# Reading an antibody interface on a ferredoxin

The binder, an antibody Fv, covers an acidic helical stretch and the neighbouring loops of a ferredoxin from Rhodobacterales. All structures and binding changes here are a computational model's predictions, not observations.

Target: MHATWHLPNGKTVTAEVKSGLTLMEAAVAHNIPGVIGECGGSLSCATCHVVVDPTWSTRAGQPSAFENDMLDVTDADRQPTSRLSCQLRMAEALDGIILHVPG

Starting design: VH: QVKLVESGGGVVQPGRSLRLSCEASGFTFSKDIMHWVRQAPGKGLEWVAVISRSGEEMYYADSVKGRFTISRDNSKNTVFMQMDSLRAEDTAVYYCHRVDLEKHGEDTYWGQGTLVTVSS VL: DIQMTQSPSTLSASVGDRVTITCRASQFIKKNVAWYQQKPGKAPKLLIYKADNLESGVPSRFSGSGSETHFTLTISSLQPDDVATYYCQEEYTLRWTFGQGTKVEIK

Here is the predicted structure of the unmutated complex.
């Protein structure tokens, strides 16, 4: 399965992501700048912030209450389709997902 | 200026219930994640529960899961803990604790605590 | 859950001594450690957050260091007012855990 990251500099990275991997884990494994994952997905940091492309937002679903709380303290300002990518797991429904790394 | 006041502690027999309250002032209560932390007499600190800003999501320590319920009422600036099926090992001072997410752990605040004694 | 192993359990030192308390996490927690001071009958007081940031109003003789799994609290010159129990806490997860505490006494 694949995911695409649009970087703040205008460049695009498309990479293979194994089913069940979080999109934060995938971004770290592919050295995507701006996705750090300092808390390992434990919802105590906001360093895996991505903006889900609006065409994918319904399939990505809504943040949980604790994720929603953490999204208000991301370094880059929260946007309507912001998510913490540690909370997005690759599955068939997300194959081809488009993410924007905030900058 | 920030103030947290716990209440509702007391002496009860095992198997009974108590409801703790923590009233908050001096900050925007609805923007904060709230915790309960307890300390048995002469013992260390033990985390008990956490609740999201909206009150819709909660985590519990394994020692209290299924017996204690954290809740909040943002219109009253209050966090609660309903404690059911109390056991002697639940005897402790209970503190509510505020985390200001925007300050990333700076300026954390504790209440004065309320004592719960569970004794036969 | 993360376990925080604090040592020593009790520490006895003279006024003016350099005091070091250690805390070890059971897994990687980066720098997400807080240190608290607690005096009898009082709520805990935050000293250090994020392993090495001194809380406002805390004397400069207190300092924190460490990362990943090994963390220290140092009192550069022990004062009588520093007699207390000290706790480390991980803040890496929302399910907090505390060290067992270190009671600091003066000889």
């Amino acid at each position: 399965m694949h995911a695409t990251w649009h970087l703040p500099n205008g460049k695009t990275v498309t990479a293979e992501v194994k089913s069940g991997l979080t999109l934060m884990e995938a971004a770290v494994a592919h050295n995507i700048p701006g996705v750090i994952g300092e808390c390992g997905g434990s919802l105590s940091c906001a360093t895996c912030h991505v903006v889900v492309d609006p065409t994918w937002s319904t399939r990505a679903g809504q943040p949980s209450a604790f994720e929603n709380d953490m999204l208000d303290v991301t370094d880059a300002d929260r946007q309507p389709t912001s998510r913490l990518s540690c909370q997005l797991r690759m599955a068939e429904a997300l194959d081809g997902i488009i993410l924007h790394v905030p900058g | 200026q920030v103030k947290l006041v716990e209440s509702g502690g007391g002496v009860v027999q095992p198997g009974r219930s108590l409801r703790l309250s923590c009233e908050a002032s001096g900050f925007t209560f609805s923007k904060d994640i709230m915790h309960w932390v307890r300390q048995a007499p002469g013992k260390g600190l033990e985390w008990v529960a956490v609740i999201s800003r909206s009150g819709e999501e909660m985590y519990y320590a394994d020692s209290v899961k299924g017996r204690f319920t954290i809740s909040r009422d943002n219109s009253k600036n209050t966090v609660f803990m309903q404690m059911d099926s109390l056991r002697a090992e639940d005897t402790a001072v209970y503190y509510c604790h505020r985390v200001d997410l925007e300050k990333h752990g700076e300026d954390t605040y504790w209440g004065q605590g309320t004592l719960v004694t569970v004794s036969s | 859950d993360i376990q925080m192993t604090q040592s020593p359990s009790t520490l006895s030192a003279s006024v003016g001594d350099r005091v070091t308390i250690t805390c070890r996490a059971s897994q990687f927690i980066k720098k997400n450690v807080a240190w608290y001071q607690q005096k009898p009958g009082k709520a805990p007081k935050l000293l250090i957050y994020k392993a090495d940031n001194l809380e406002s109003g805390v004397p400069s003789r207190f300092s924190g260091s460490g990362s990943e799994t090994h963390f220290t609290l140092t009192i550069s010159s022990l004062q009588p007012d520093d007699v207390a129990t000290y706790y480390c806490q991980e803040e890496y997860t929302l399910r907090w855990t505390f060290g067992q505490g270190t009671k600091v006494e003066i000889k």

Numbering runs sequentially along each chain. Heavy and light residues belong to the antibody, and all others to the target. Each candidate is built on, and compared with, the best so far, called the working design.

## The target's loops and the edges of the site

The first candidate is heavy Ser54→Gly + light Tyr92→Phe + light Leu94→Val. Heavy Ser54 grazes Ala65, light Tyr92 hydrogen-bonds along the Glu38–Ser44 loop, and light Leu94 rests on Phe66. Predicted binding is much weaker, with no reliable pose. Losing the hydroxyl and shortening the leucine could both matter, but their effects cannot be separated.

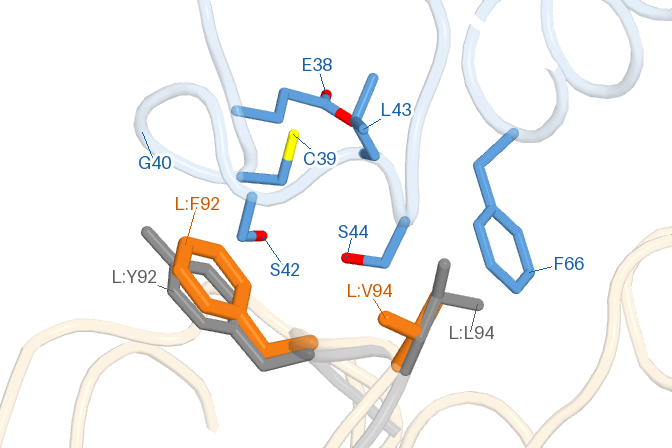
Light Tyr92→Phe and Leu94→Val near target Glu38, Cys39 and Phe66, with old side chains gray, new ones orange and target residues blue. Each close-up shows one of several predicted models, with close polar atoms joined by dashes; the description keeps to bonds found in a majority of the models.

Next comes heavy Tyr59→Trp + Glu102→Lys + His104→Arg. The tyrosine lies against Phe66, while the other two only brush Val73. Predicted binding is stronger, and this becomes the working design. Heavy Trp59 spans Leu43 and Phe66, Lys102 packs against Val73, and Arg104 hydrogen-bonds to the Ser44 backbone. Light Tyr92 gives up its bonds to Cys39, Gly40 and Ser42. A broader ring and added positive charge plausibly suit this greasy, acidic surface, though no substitution can be credited alone.

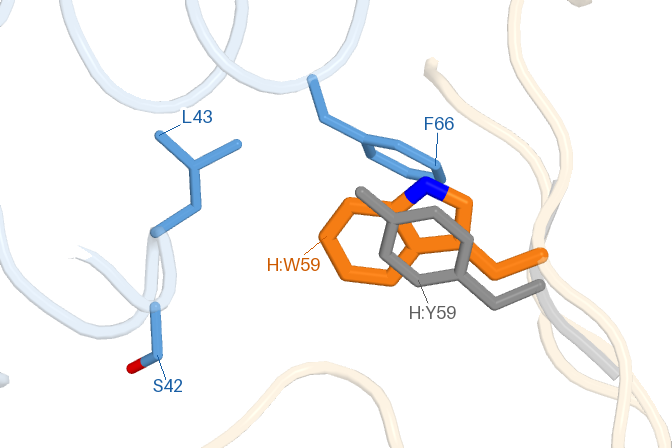
Heavy Tyr59→Trp beside target Ser42, Leu43 and Phe66.

## Around Phe66 and the helix acids

In heavy Ile33→Asn + heavy Trp59→Ala + light Tyr92→Phe, the isoleucine starts against Phe66 and Asp69, the tryptophan against Leu43 and Phe66, and the tyrosine bonded to Glu38. The model predicts much weaker binding. Heavy Asn33 still meets Phe66, but heavy Ala59 hardly reaches it. Light Phe92 cannot bond to Glu38, and light Lys30 loses its salt bridge there. Stripping nonpolar cover from Phe66 probably contributes.

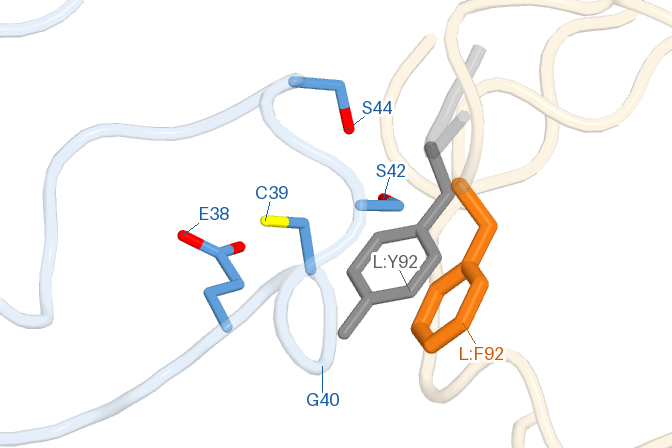
Light Tyr92→Phe near target Glu38, Cys39 and Ser44, with the old binder laid onto the new pose.

Heavy Ile33→Tyr alone puts a large ring at that contact with Phe66 and Asp69. Predicted binding is much weaker. The tyrosine bonds to the Phe66 backbone and reaches Met70, but heavy Leu101 loses Met70 and heavy Glu57 no longer packs against Ala65. The ring seems to gain contacts by displacing its neighbours.

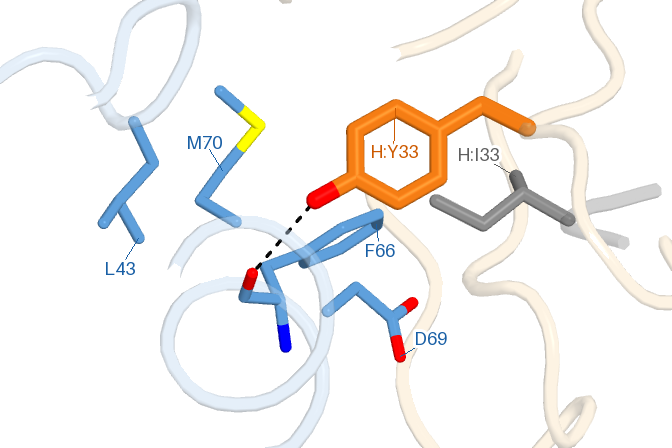
Heavy Ile33→Tyr among target Leu43, Phe66, Asp69 and Met70.

Heavy Arg53→Ser replaces a residue that lies on Asp69, bonds to it through the backbone and forms a salt bridge with Asp72. Binding is predicted to weaken. Serine keeps the backbone bond and adds its own to Asp69, but the bridge is gone. A neutral hydroxyl appears to be a poor substitute for positive charge beside these acids.

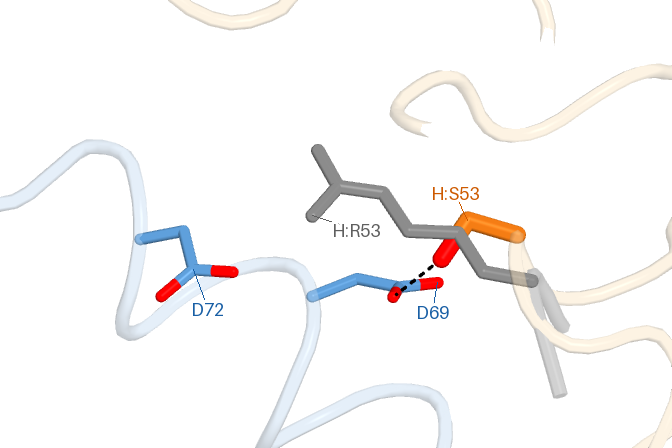
Heavy Arg53→Ser beside target Asp69 and Asp72.

Heavy Ile33→Met + Ser52→Phe + Arg53→His alters the same region, where the serine sits against Ala65 and Phe66 between those isoleucine and arginine contacts. Predicted binding is much weaker, and the model cannot place the antibody with confidence. Crowding and lost charge are possible causes.

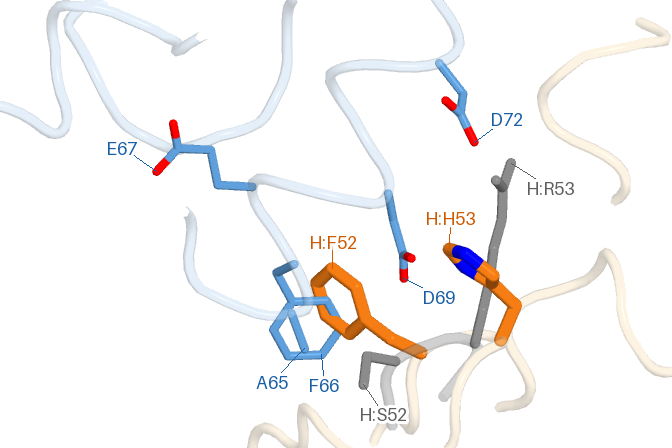
Heavy Arg53→His and Ser52→Phe near target Ala65, Phe66, Asp69 and Asp72, with the variant laid onto the earlier design's pose.

## Between the loops and the helix

Light Tyr92→Ser removes a side chain that bonds to Glu38 and lies over Cys39 and Ser44. The result is weaker predicted binding. Only the backbone bond to Ser44 survives at this position, suggesting that a hydroxyl is of little use without the ring's reach and surface.

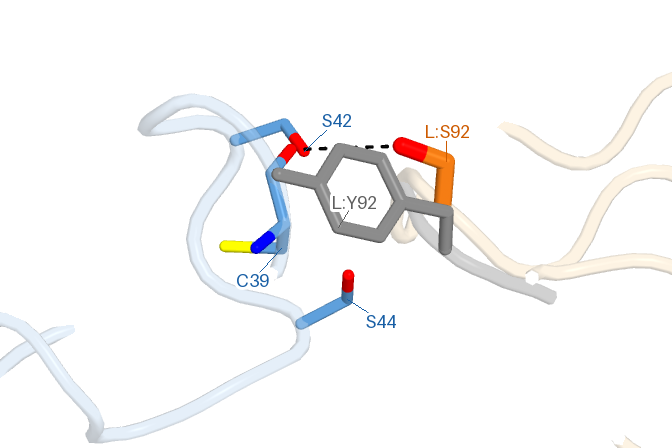
Light Tyr92→Ser near target Cys39, Ser42 and Ser44, with the old binder laid onto the new pose.

Heavy Ile33→Leu swaps the residue against Phe66 and Asp69 for its isomer. Predicted binding is weaker. Leucine touches the same partners, yet heavy Leu101 loses Met70, as it does with tyrosine here. Shape, and not just hydrophobicity, seems to matter.

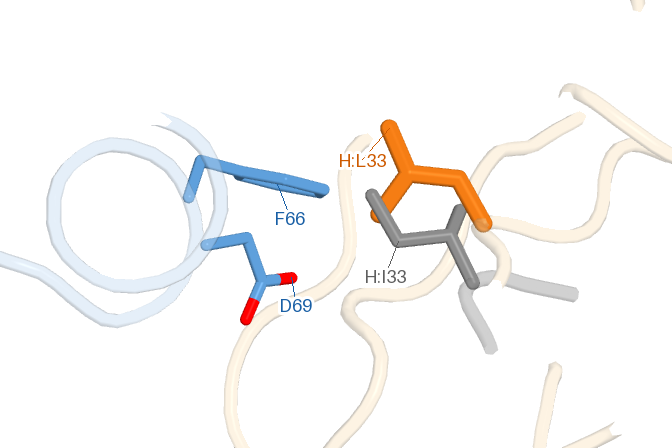
Heavy Ile33→Leu against target Phe66 and Asp69.

Heavy Arg104→Ser shortens the side chain that bonds to the Ser44 backbone. The model expects weaker binding. Serine makes no lasting contact, and although the light chain picks up contacts with Gly37 and Ser42, its Lys30 loses the bridge to Glu38. The arginine's length and charge probably help hold the loop side in register.

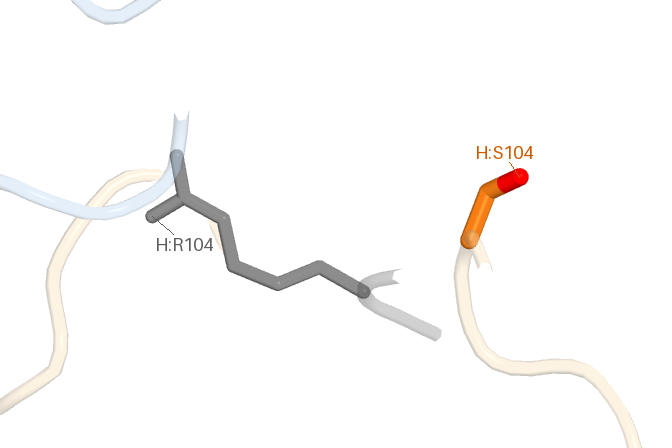
Heavy Arg104→Ser, with the old binder laid onto the new pose and no target residue close enough to draw.

With heavy Lys102→Val, the old residue is one that packs against Val73. Predicted binding comes out weaker. Valine scarcely reaches that partner, and heavy Leu101 slips off Met70. Lysine likely offers both a long stem for packing and a charge suited to the acidic helix.

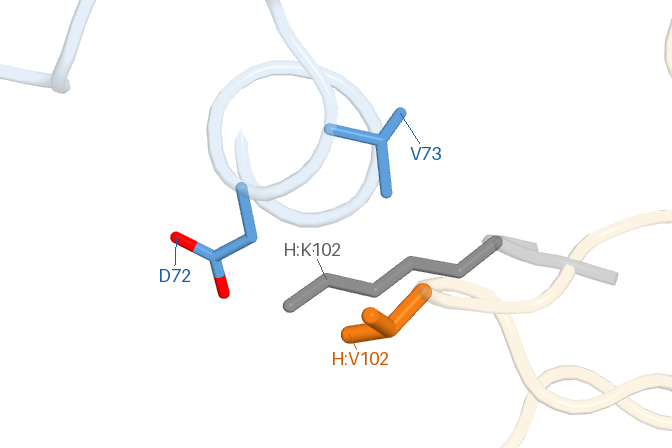
Heavy Lys102→Val near target Asp72 and Val73.

Heavy Glu57→Leu + Leu101→Tyr + Arg104→Leu spans the site. The glutamate bonds to Ser64 and the backbone of Ala65 and Phe66, the leucine covers Asp69 and Met70, and the arginine holds Ser44. Predicted binding is much weaker, and no dependable pose emerges. Leucine side chains cannot make those hydrogen bonds, which may explain part of the loss.

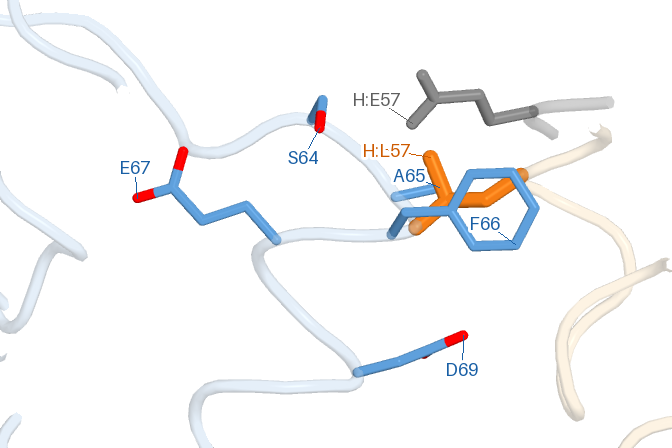
Heavy Glu57→Leu near target Ser64, Ala65 and Phe66, with the variant laid onto the earlier design's pose.

Heavy Ile33→Val + heavy Arg104→Met + light Tyr92→Gln changes the residues touching Phe66 and Asp69, the Ser44 backbone, and the Glu38 loop, respectively. Binding is predicted to be much weaker. Valine and glutamine only skim their partners, methionine has no stable contact, and light Lys30 loses its bridge to Glu38. Both the helix and loop sides appear to loosen.

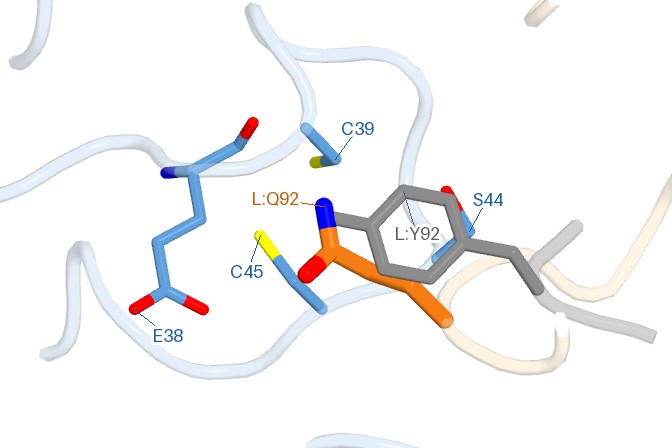
Light Tyr92→Gln near target Glu38, Cys39, Ser44 and Cys45.

## The helix face and its surroundings

Heavy Ile33→Val + heavy Ile51→Leu + light Leu94→Thr centres on Phe66, which heavy Ile33 and light Leu94 press against and heavy Ile51 grazes. Predicted binding is much weaker. Valine and threonine both withdraw from the ring, while heavy Leu51 stays marginal. The likely cost is a less complete enclosure of Phe66.

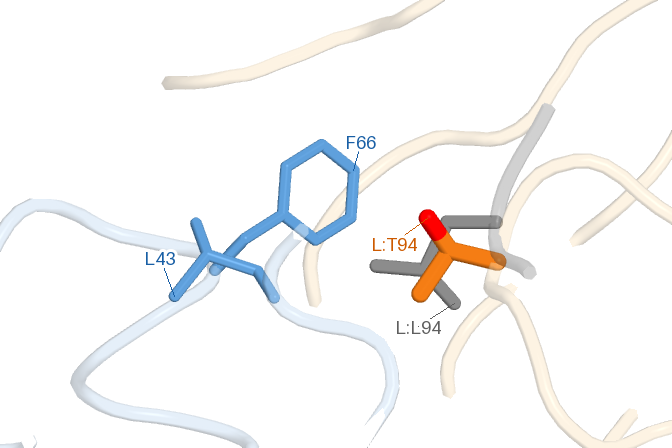
Light Leu94→Thr near target Leu43 and Phe66.

Heavy Ser52→Gln lengthens the small residue against Ala65 and Phe66. The model predicts much weaker binding. Glutamine keeps both contacts and adds a hydrogen bond to Asp69, while light Tyr92 stops packing against Ser44. The contacts do not readily explain so large a loss, though the space may be too tight.

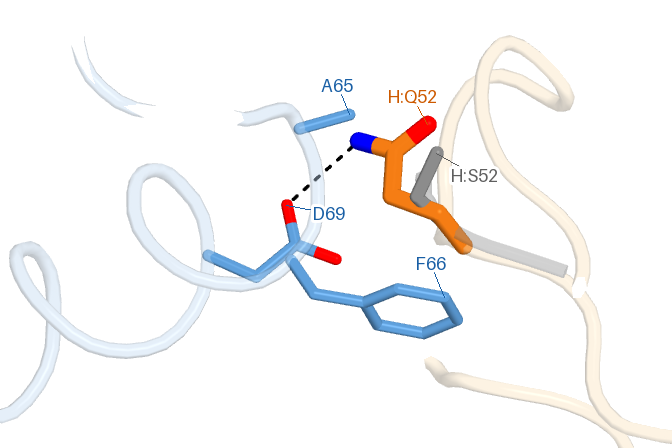
Heavy Ser52→Gln beside target Ala65, Phe66 and Asp69.

Heavy Ile51→Met changes a residue at the fringe of Phe66. Predicted binding is essentially unchanged, and the working design keeps isoleucine. Methionine is just as peripheral, which probably explains the tolerance.

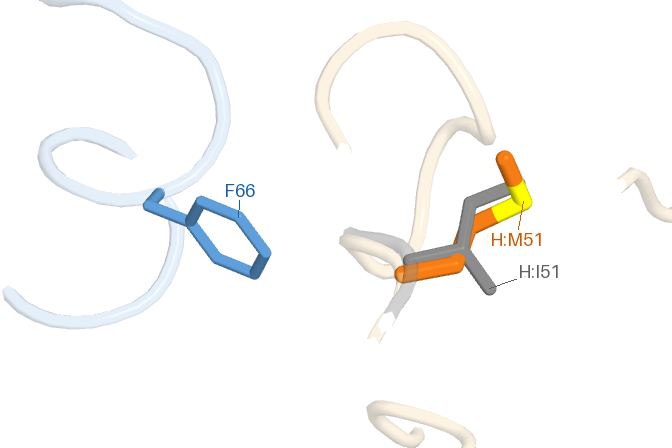
Heavy Ile51→Met near target Phe66.

Heavy Ser52→Tyr + heavy Arg53→Thr + light Thr93→Arg replaces the contact with Ala65 and Phe66, the bridge to Asp72, and a glancing touch on Ser44. Predicted binding is much weaker, with the pose left uncertain. Bulk at heavy 52 and lost charge at heavy 53 would fit the single substitutions there, but neither is isolated here.

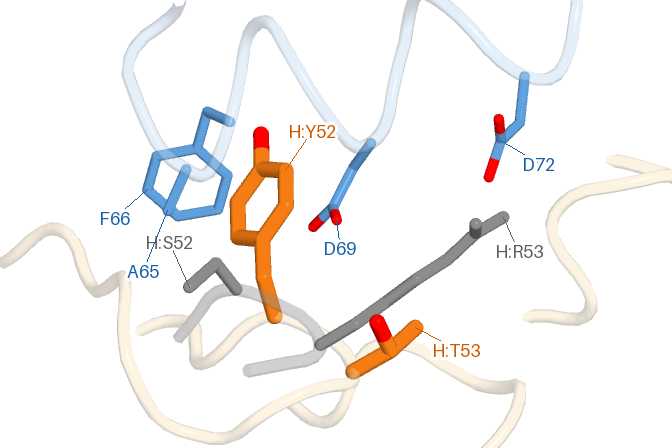
Heavy Ser52→Tyr and Arg53→Thr near target Ala65, Phe66, Asp69 and Asp72, with the variant laid onto the earlier design's pose.

Heavy Asp32→Asn neutralises a residue with no lasting target contact. Predicted binding is stronger, and the substitution joins the working design. Asparagine makes no stable contact either, so direct interactions do not explain the gain. Removing a negative charge may ease repulsion from the acidic target.

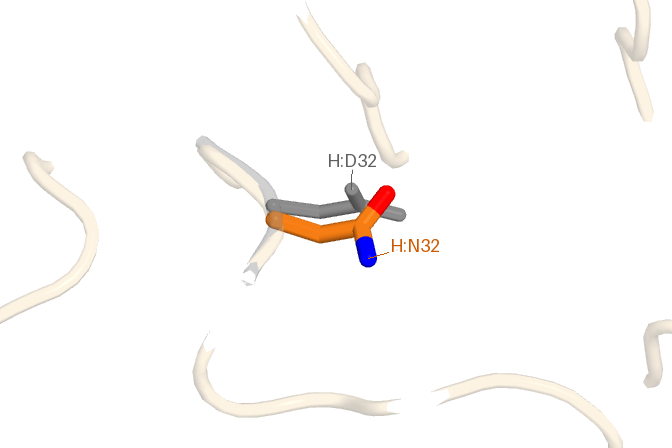
Heavy Asp32→Asn, with no target residue close enough to draw.

## What the surface asks of a binder

The best design carries heavy Asp32→Asn + Tyr59→Trp + Glu102→Lys + His104→Arg and an unchanged light chain. Its modelled interface is confident, and its predicted binding is much stronger than at the start.

Final design: VH: QVKLVESGGGVVQPGRSLRLSCEASGFTFSKNIMHWVRQAPGKGLEWVAVISRSGEEMWYADSVKGRFTISRDNSKNTVFMQMDSLRAEDTAVYYCHRVDLKKRGEDTYWGQGTLVTVSS VL: DIQMTQSPSTLSASVGDRVTITCRASQFIKKNVAWYQQKPGKAPKLLIYKADNLESGVPSRFSGSGSETHFTLTISSLQPDDVATYYCQEEYTLRWTFGQGTKVEIK

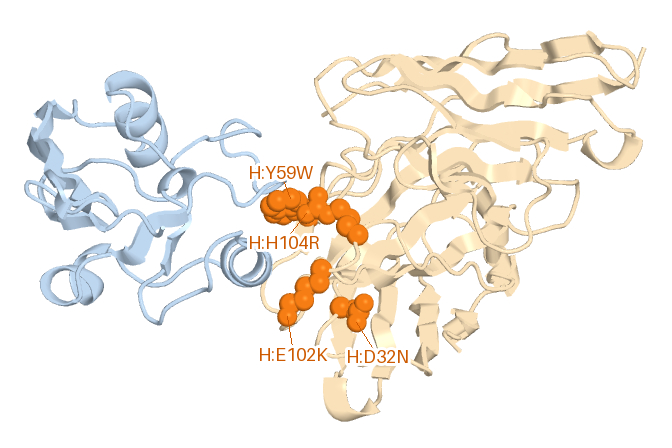
The final complex, with the target pale blue, the binder pale orange and side chains that differ from the start as orange spheres.

The predictions favor a close-fitting enclosure of target Phe66, formed by heavy Ile33, Val50, Ser52 and Trp59 and light Leu94. Heavy 33 does best as isoleucine and heavy 52 as a small residue. Heavy Glu57 bonds to the start of the helix and heavy Leu101 covers Met70, though neither is varied alone.

Around this core, they favor long, positive side chains: heavy Arg53 at Asp69 and Asp72, heavy Lys102 at Val73, and heavy Arg104 at the Ser44 backbone. The Glu38 loop suits the ring and hydroxyl of light Tyr92, with light Lys30 supplying a salt bridge.

They argue against enlarging heavy 33 or 52, thinning the cover on Phe66, shortening the basic residues, or keeping an unpaired acid at heavy 32. An extra hydrogen bond is not expected to repay a disturbed fit.